The target is the anti-sigma factor antagonist from Planosporangium.

Target sequence: MKLAYVVDRSNGETTIVLAGEVDETTNDQLRHVLFDAVSERPKRLTVDLRGLIFLDSGGIGTLVAVRRAAIERRCRFRVTRPQGQVLRVLTVAGVLTALTAADSAREAGGGIGAASGI

Starting binder: MKWLKNVVKEGISPSDIRLKLKTVLYAMPGGEKMYSKEEIEKIHEEIVKEYQELKKKGASEEEIAEALHRKFAEHLGEPFLEFEKEMEEAA

All structures and binding outcomes here come from prediction, and none has been measured.

### Design 1: p.Asp16Glu

Binder Asp16, in helix 2, rests against target Val92. Lengthening it to glutamate makes for a binder predicted to be about as good. Glu16 keeps the charge and the contact but finds no new partner, so the starting sequence remains the baseline.

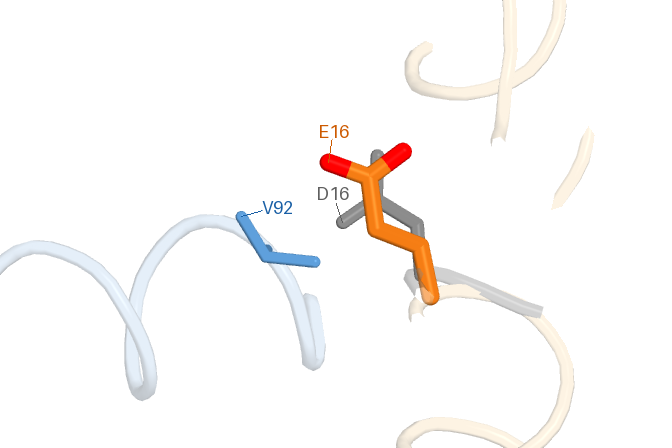
p.Asp16Glu beside target Val92, with the old side chain gray, the new one orange and the target blue. Dashes in these pictures mark polar contacts in a single prediction; the text follows the consensus of the predictions, so the two can differ.

### Design 2: p.Glu86Lys

Binder Glu86, in helix 5, forms a salt bridge with target Arg68. Carrying lysine, the binder is predicted to be severely impaired. Lys86 has no stable partner, the pose shifts, and binder Trp3 loses its hydrogen bonds to the target. Repulsion from Arg68 is the likely cause.

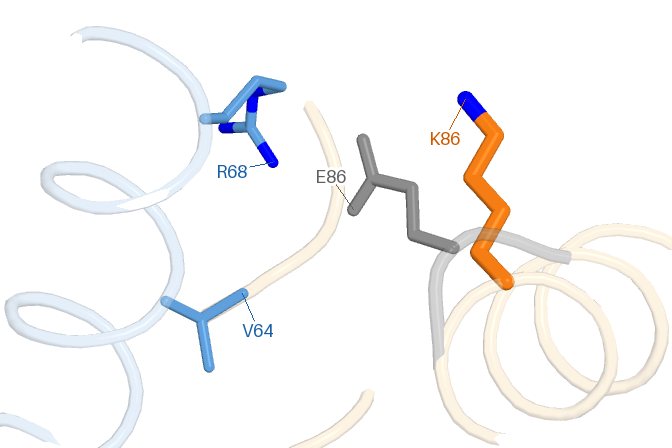
p.Glu86Lys near target Val64 and Arg68.

### Design 3: p.Lys20Val

Binder Lys20, in helix 2, hydrogen-bonds to the backbone of target Val92. For the valine variant, predicted binding stays about level. Val20 lies against target Ala93, perhaps offsetting the lost bond. The baseline keeps lysine.

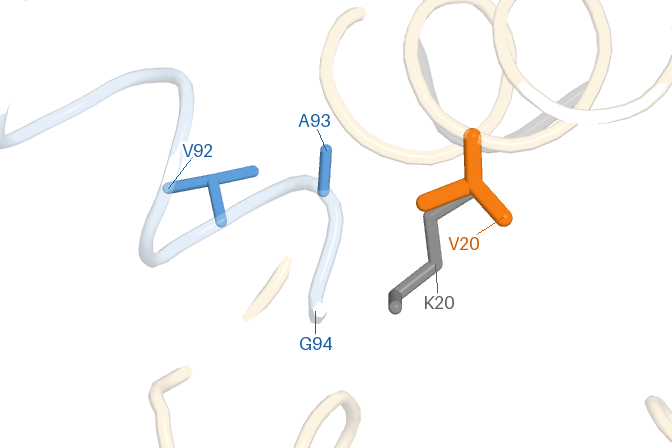
p.Lys20Val with target Val92, Ala93 and Gly94.

### Design 4: p.Phe83Arg

Binder Phe83, in helix 5, sits against target Val64 and Val95. Arginine makes for a far worse predicted binder, with no reliable placement on the target. This hydrophobic patch probably cannot accommodate a charge.

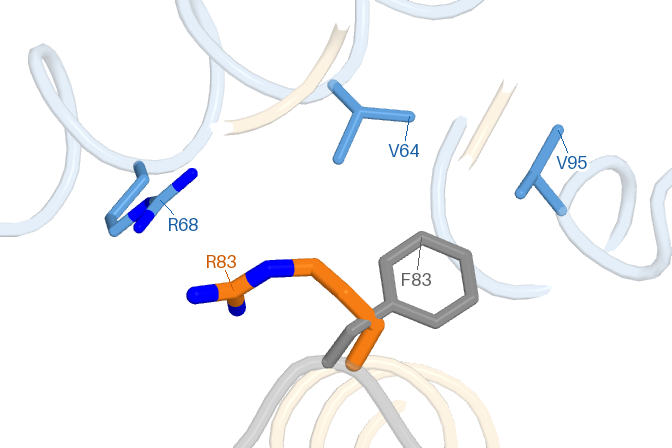
p.Phe83Arg with target Val64, Arg68 and Val95.

### Design 5: p.Trp3Ile

Binder Trp3, in helix 1, touches target Gly94 and hydrogen-bonds to the backbone there and at Ala93. With isoleucine, predicted binding improves, giving a new baseline.

Ile3 keeps only the Gly94 packing. Elsewhere, binder Val7 reaches target Val92, binder Asp16 forms a salt bridge with target Arg88, and binder Lys20 moves from Val92 to Ala93, while some other packing is lost. The smaller side chain may let its neighbors settle more favorably.

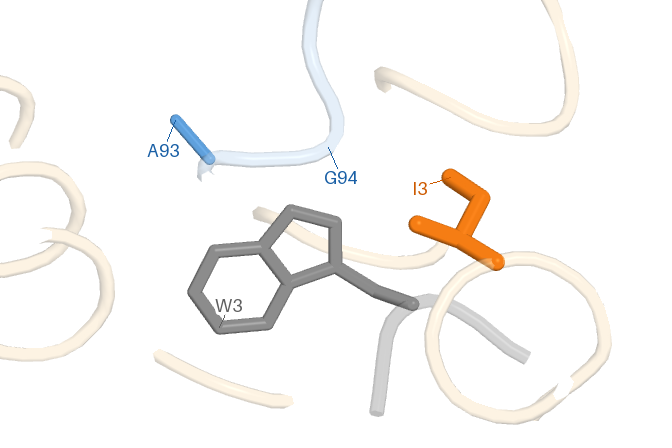
p.Trp3Ile beside target Ala93 and Gly94.

### Design 6: p.Glu86Asp/p.Ala90Ile

In helix 5, binder Glu86 now pairs with target Arg67 and Arg68, and binder Ala90 touches target Ala98. For this variant, modelled binding deteriorates. Asp86 only grazes the arginines, and Ile90 merely brushes the surface around Ala98. Shorter reach, added bulk or both could be responsible.

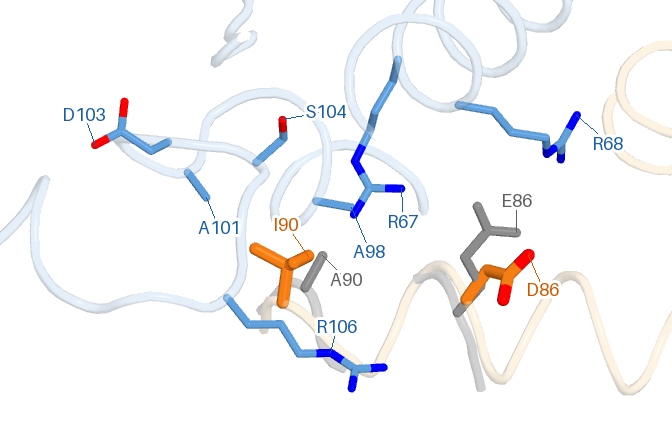
p.Glu86Asp/p.Ala90Ile near target Arg67, Arg68, Ala98 and Ala101.

### Design 7: p.Lys20Ser

Binder Lys20 now lies along target Ala93 and hydrogen-bonds to its backbone. Serine makes for a much worse predicted binder. Ser20 bonds to the backbone of target Val92 instead and gives up the packing. It may lack the nonpolar surface that lysine offers, as valine did on the earlier baseline.

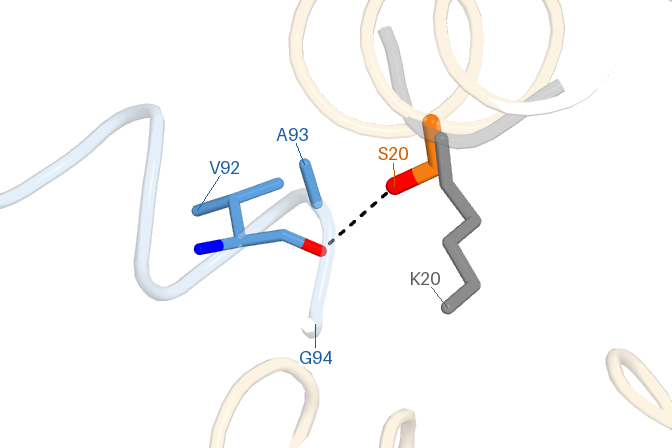
p.Lys20Ser with target Val92, Ala93 and Gly94.

### Design 8: p.Leu19Ala/p.Thr23Val

In helix 2, binder Leu19 contacts target Ser57, Val89 and Val92, while binder Thr23 contacts target Ile60 and Ala93. Carrying both changes, the binder is predicted to be greatly impaired. Val23 adds Ser57, but Ala19 hardly reaches the target. Lost leucine packing is a plausible cause, though the pair doesn't isolate it.

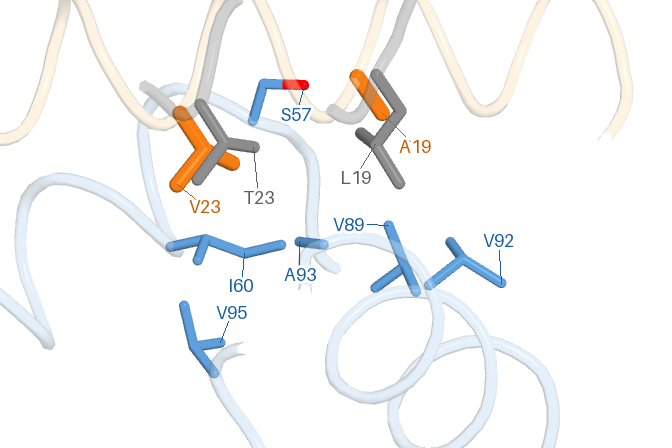
p.Leu19Ala/p.Thr23Val among target Ser57, Ile60, Val89, Val92 and Ala93.

### Design 9: p.Tyr26Asn

Binder Tyr26, in helix 2, lies over target Ser57 and Gly58. For the asparagine variant, computed binding improves, and it becomes the baseline. Asn26 hydrogen-bonds to the Ser57 backbone, suggesting that a compact polar group suits this spot better than a ring.

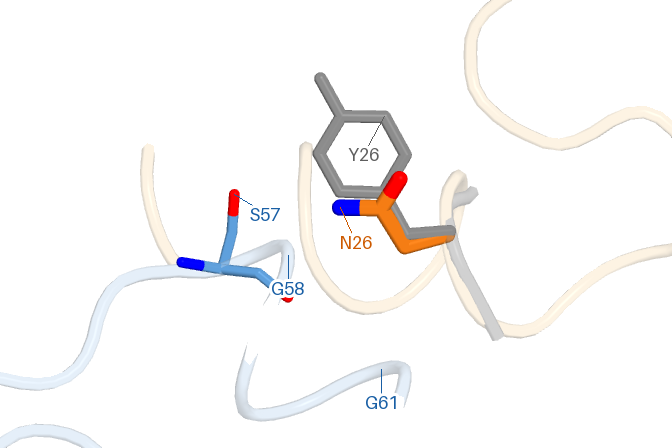
p.Tyr26Asn with target Ser57, Gly58 and Gly61.

### Design 10: p.Thr23Ile

Binder Thr23 sits against target Ile60 and Ala93. Isoleucine makes for far weaker predicted binding. Ile23 keeps both partners and adds target Ser57, so the contacts don't explain the drop. It may simply be too large.

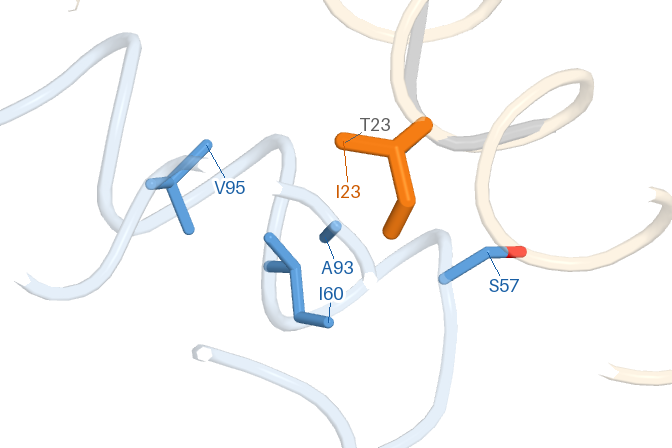
p.Thr23Ile among target Ser57, Ile60, Ala93 and Val95.

### Design 11: p.Phe83Lys/p.Ala90Thr

Binder Phe83 and Ala90 touch target Val95 and Ala98, respectively. With both replaced, the binder is predicted to fall far below the baseline, and its position on the target becomes uncertain. This echoes the earlier positive charge at binder position 83, although Thr90 may contribute.

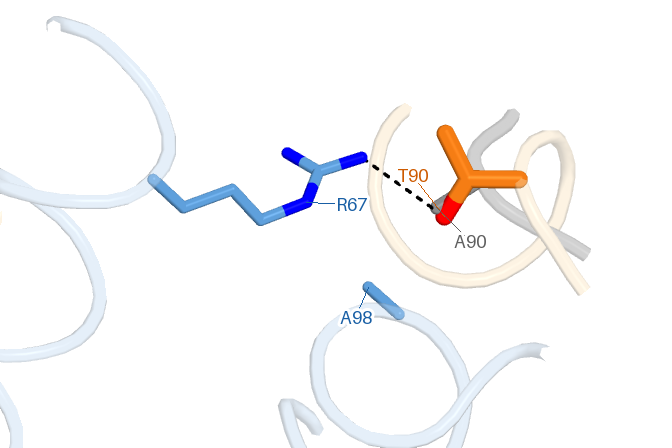
p.Ala90Thr beside target Arg67 and Ala98.

### Design 12: p.Ile3Val

Binder Ile3 rests on target Gly94. For the valine variant, binding is expected to remain much the same. Val3 keeps that contact, so isoleucine's extra carbon seems dispensable. The baseline retains Ile3.

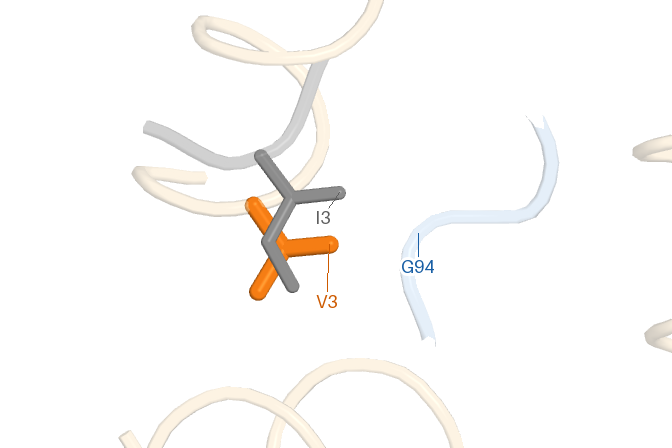
p.Ile3Val beside target Gly94.

### Design 13: p.Glu10Lys/p.Asp16Leu

Binder Glu10, in helix 1, skims target Arg88 and Thr91, while binder Asp16 pairs with Arg88 and touches target Val92. Together the changes make for a much poorer predicted binder. Leu16 keeps Val92 but loses the salt bridge, and Lys10 only brushes Thr91. Removing both acids probably leaves Arg88's charge uncompensated.

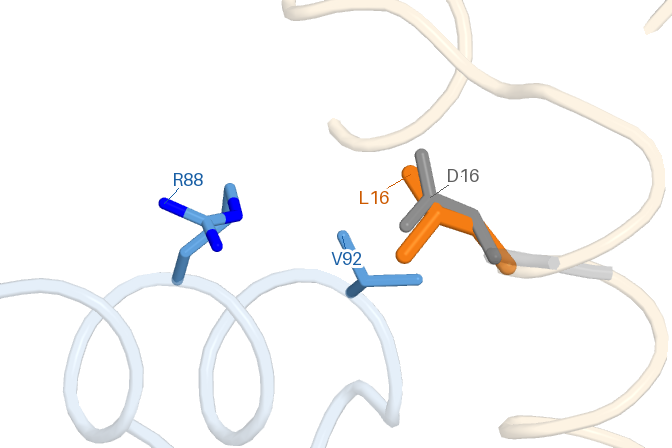
p.Asp16Leu with target Arg88 and Val92.

### Design 14: p.Asp16Glu/p.Thr23Val

Binder Asp16 engages target Arg88 and Val92, and binder Thr23 meets target Ile60 and Ala93. Carrying both changes, the binder improves in predicted binding and becomes the baseline.

Both positions keep their partners, and Val23 adds target Ser57. Binder Glu10 gains a salt bridge and a backbone hydrogen bond with Arg88, while binder Ile12 picks up Val92 as binder Leu19 leaves it. Valine may help by being nonpolar at threonine's size. Glu16 alone was neutral, but on a baseline without the Arg88 bridge, so neither change gets sole credit.

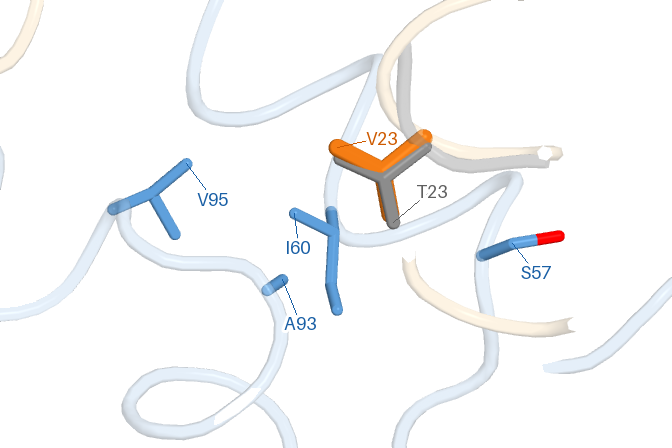
p.Thr23Val among target Ser57, Ile60, Ala93 and Val95.

### Design 15: p.Lys20Gln/p.Ala90Leu

Binder Lys20 holds target Ala93, and binder Ala90 touches target Ala98. For this variant, predicted binding deteriorates sharply. Gln20 still touches Ala93 but moves its hydrogen bond to target Val92. Leu90 shifts to target Thr97 and Ala101, and binder Glu86 loses its bridge to target Arg67. Either rearrangement could outweigh the contacts gained elsewhere.

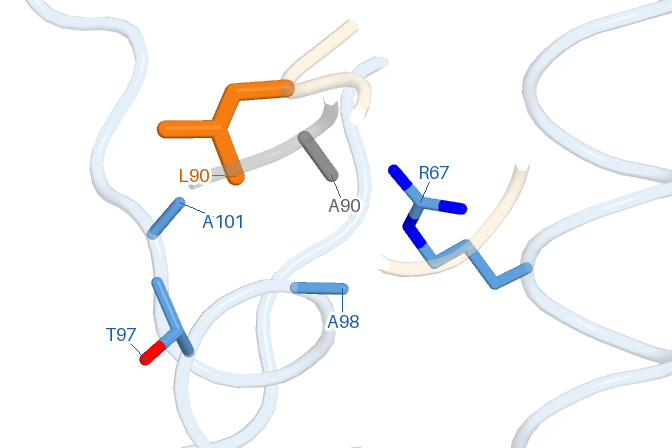
p.Ala90Leu with target Arg67, Thr97, Ala98 and Ala101.

### Design 16: p.Glu16Ile/p.Leu19Thr

Binder Glu16 engages target Arg88 and Val92, and binder Leu19 sits against target Val89 and Ala93. This pair makes for a far worse modelled binder. Ile16 keeps only Val92, Thr19 scarcely reaches Val89, and binder Glu10 and Gly11 lose their bonds to Arg88. Lost charge pairing and lost packing may both matter.

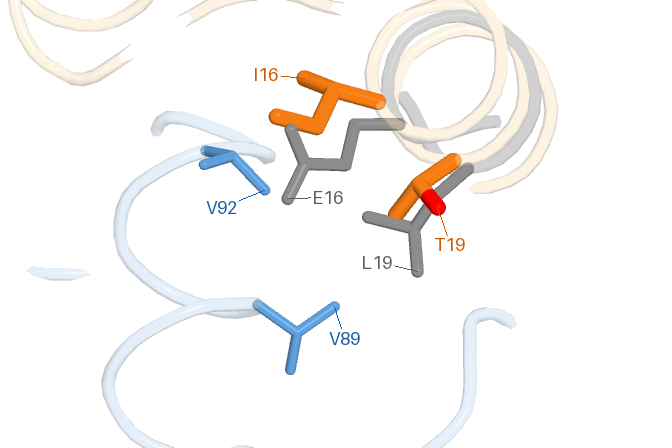
p.Glu16Ile/p.Leu19Thr near target Val89 and Val92, with the old binder laid onto the new pose.

### Design 17: p.Glu86Asp/p.Met87Glu

Binder Glu86 bridges to target Arg67 and Arg68, and its neighbor Met87 covers target Val95 and Ala98. Carrying these changes, the binder is predicted to be heavily impaired. Asp86 makes no lasting contact, while Glu87 keeps methionine's partners. Aspartate again looks too short, and a charge on that nonpolar patch is probably costly.

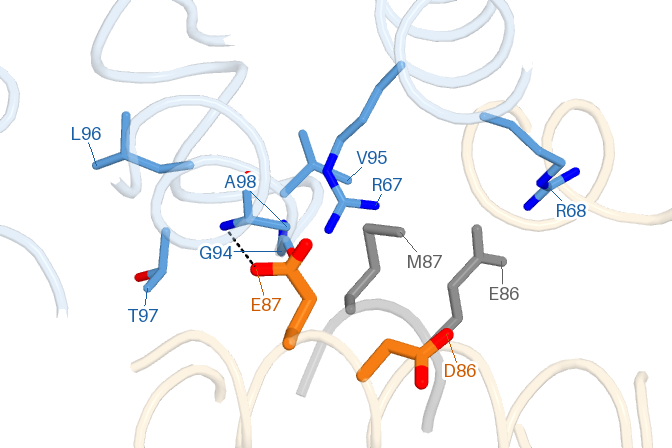
p.Glu86Asp/p.Met87Glu near target Arg67, Arg68, Val95 and Ala98.

### Design 18: p.Lys20Arg/p.Val23Thr

Binder Lys20 holds target Ala93, and binder Val23 contacts target Ser57, Ile60 and Ala93. For this variant, computed binding falls steeply. Arg20 trades Ala93 for a bond to the backbone of target Val92, Thr23 loses Ser57, and binder Ile12 leaves Val92. Either change may disturb the fit, even though charge is preserved.

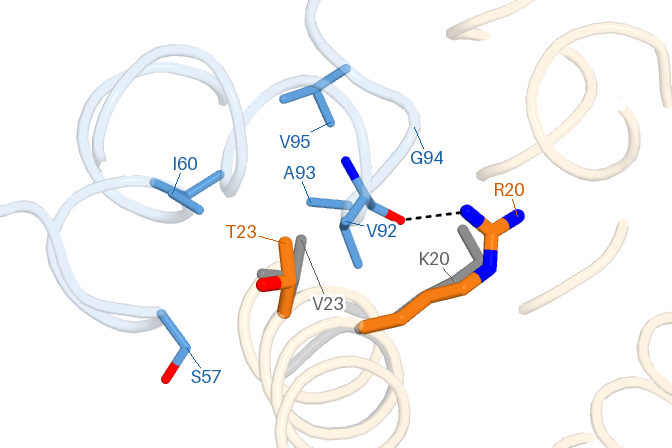
p.Lys20Arg/p.Val23Thr among target Ser57, Ile60, Val92 and Ala93.

### What this target wants

The best overall is design 14, which carries p.Trp3Ile/p.Asp16Glu/p.Thr23Val/p.Tyr26Asn. It is predicted to bind far better than the start, with a confidently modelled interface.

Final binder: MKILKNVVKEGISPSEIRLKLKVVLNAMPGGEKMYSKEEIEKIHEEIVKEYQELKKKGASEEEIAEALHRKFAEHLGEPFLEFEKEMEEAA

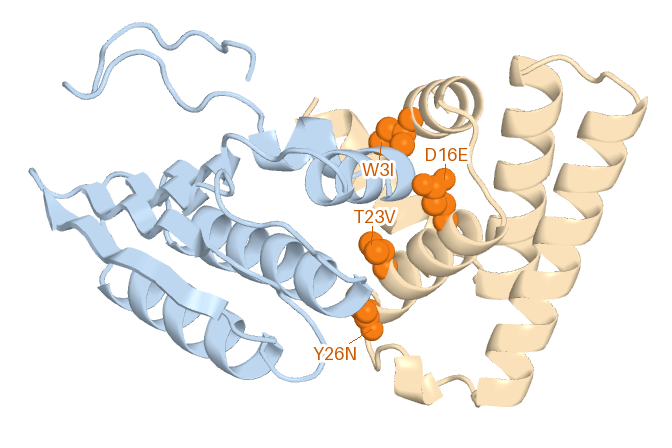
The final complex, with the target pale blue, the binder pale orange and the side chains that differ from the start as orange spheres.

The predictions favor a nonpolar center flanked by acids. Binder Leu19 and Val23 cover target Ile60, Val89 and Ala93, while binder Phe83 and Met87 cover target Val95 and Ala98. Binder Glu10 and Glu16 pair with target Arg88, and binder Glu86 reaches target Arg67 and Arg68.

Elsewhere on the binder, they favor isoleucine or valine at 3, asparagine at 26 to bond with the target backbone, and lysine at 20, although valine was tolerated there early on.

They argue against a positive charge at binder position 83 or 86, serine at 20 and isoleucine at 23. On the weaker evidence of paired changes, also avoid removing the acids at 10 and 16, shrinking Leu19, shortening Glu86, putting an acid at 87 or enlarging Ala90.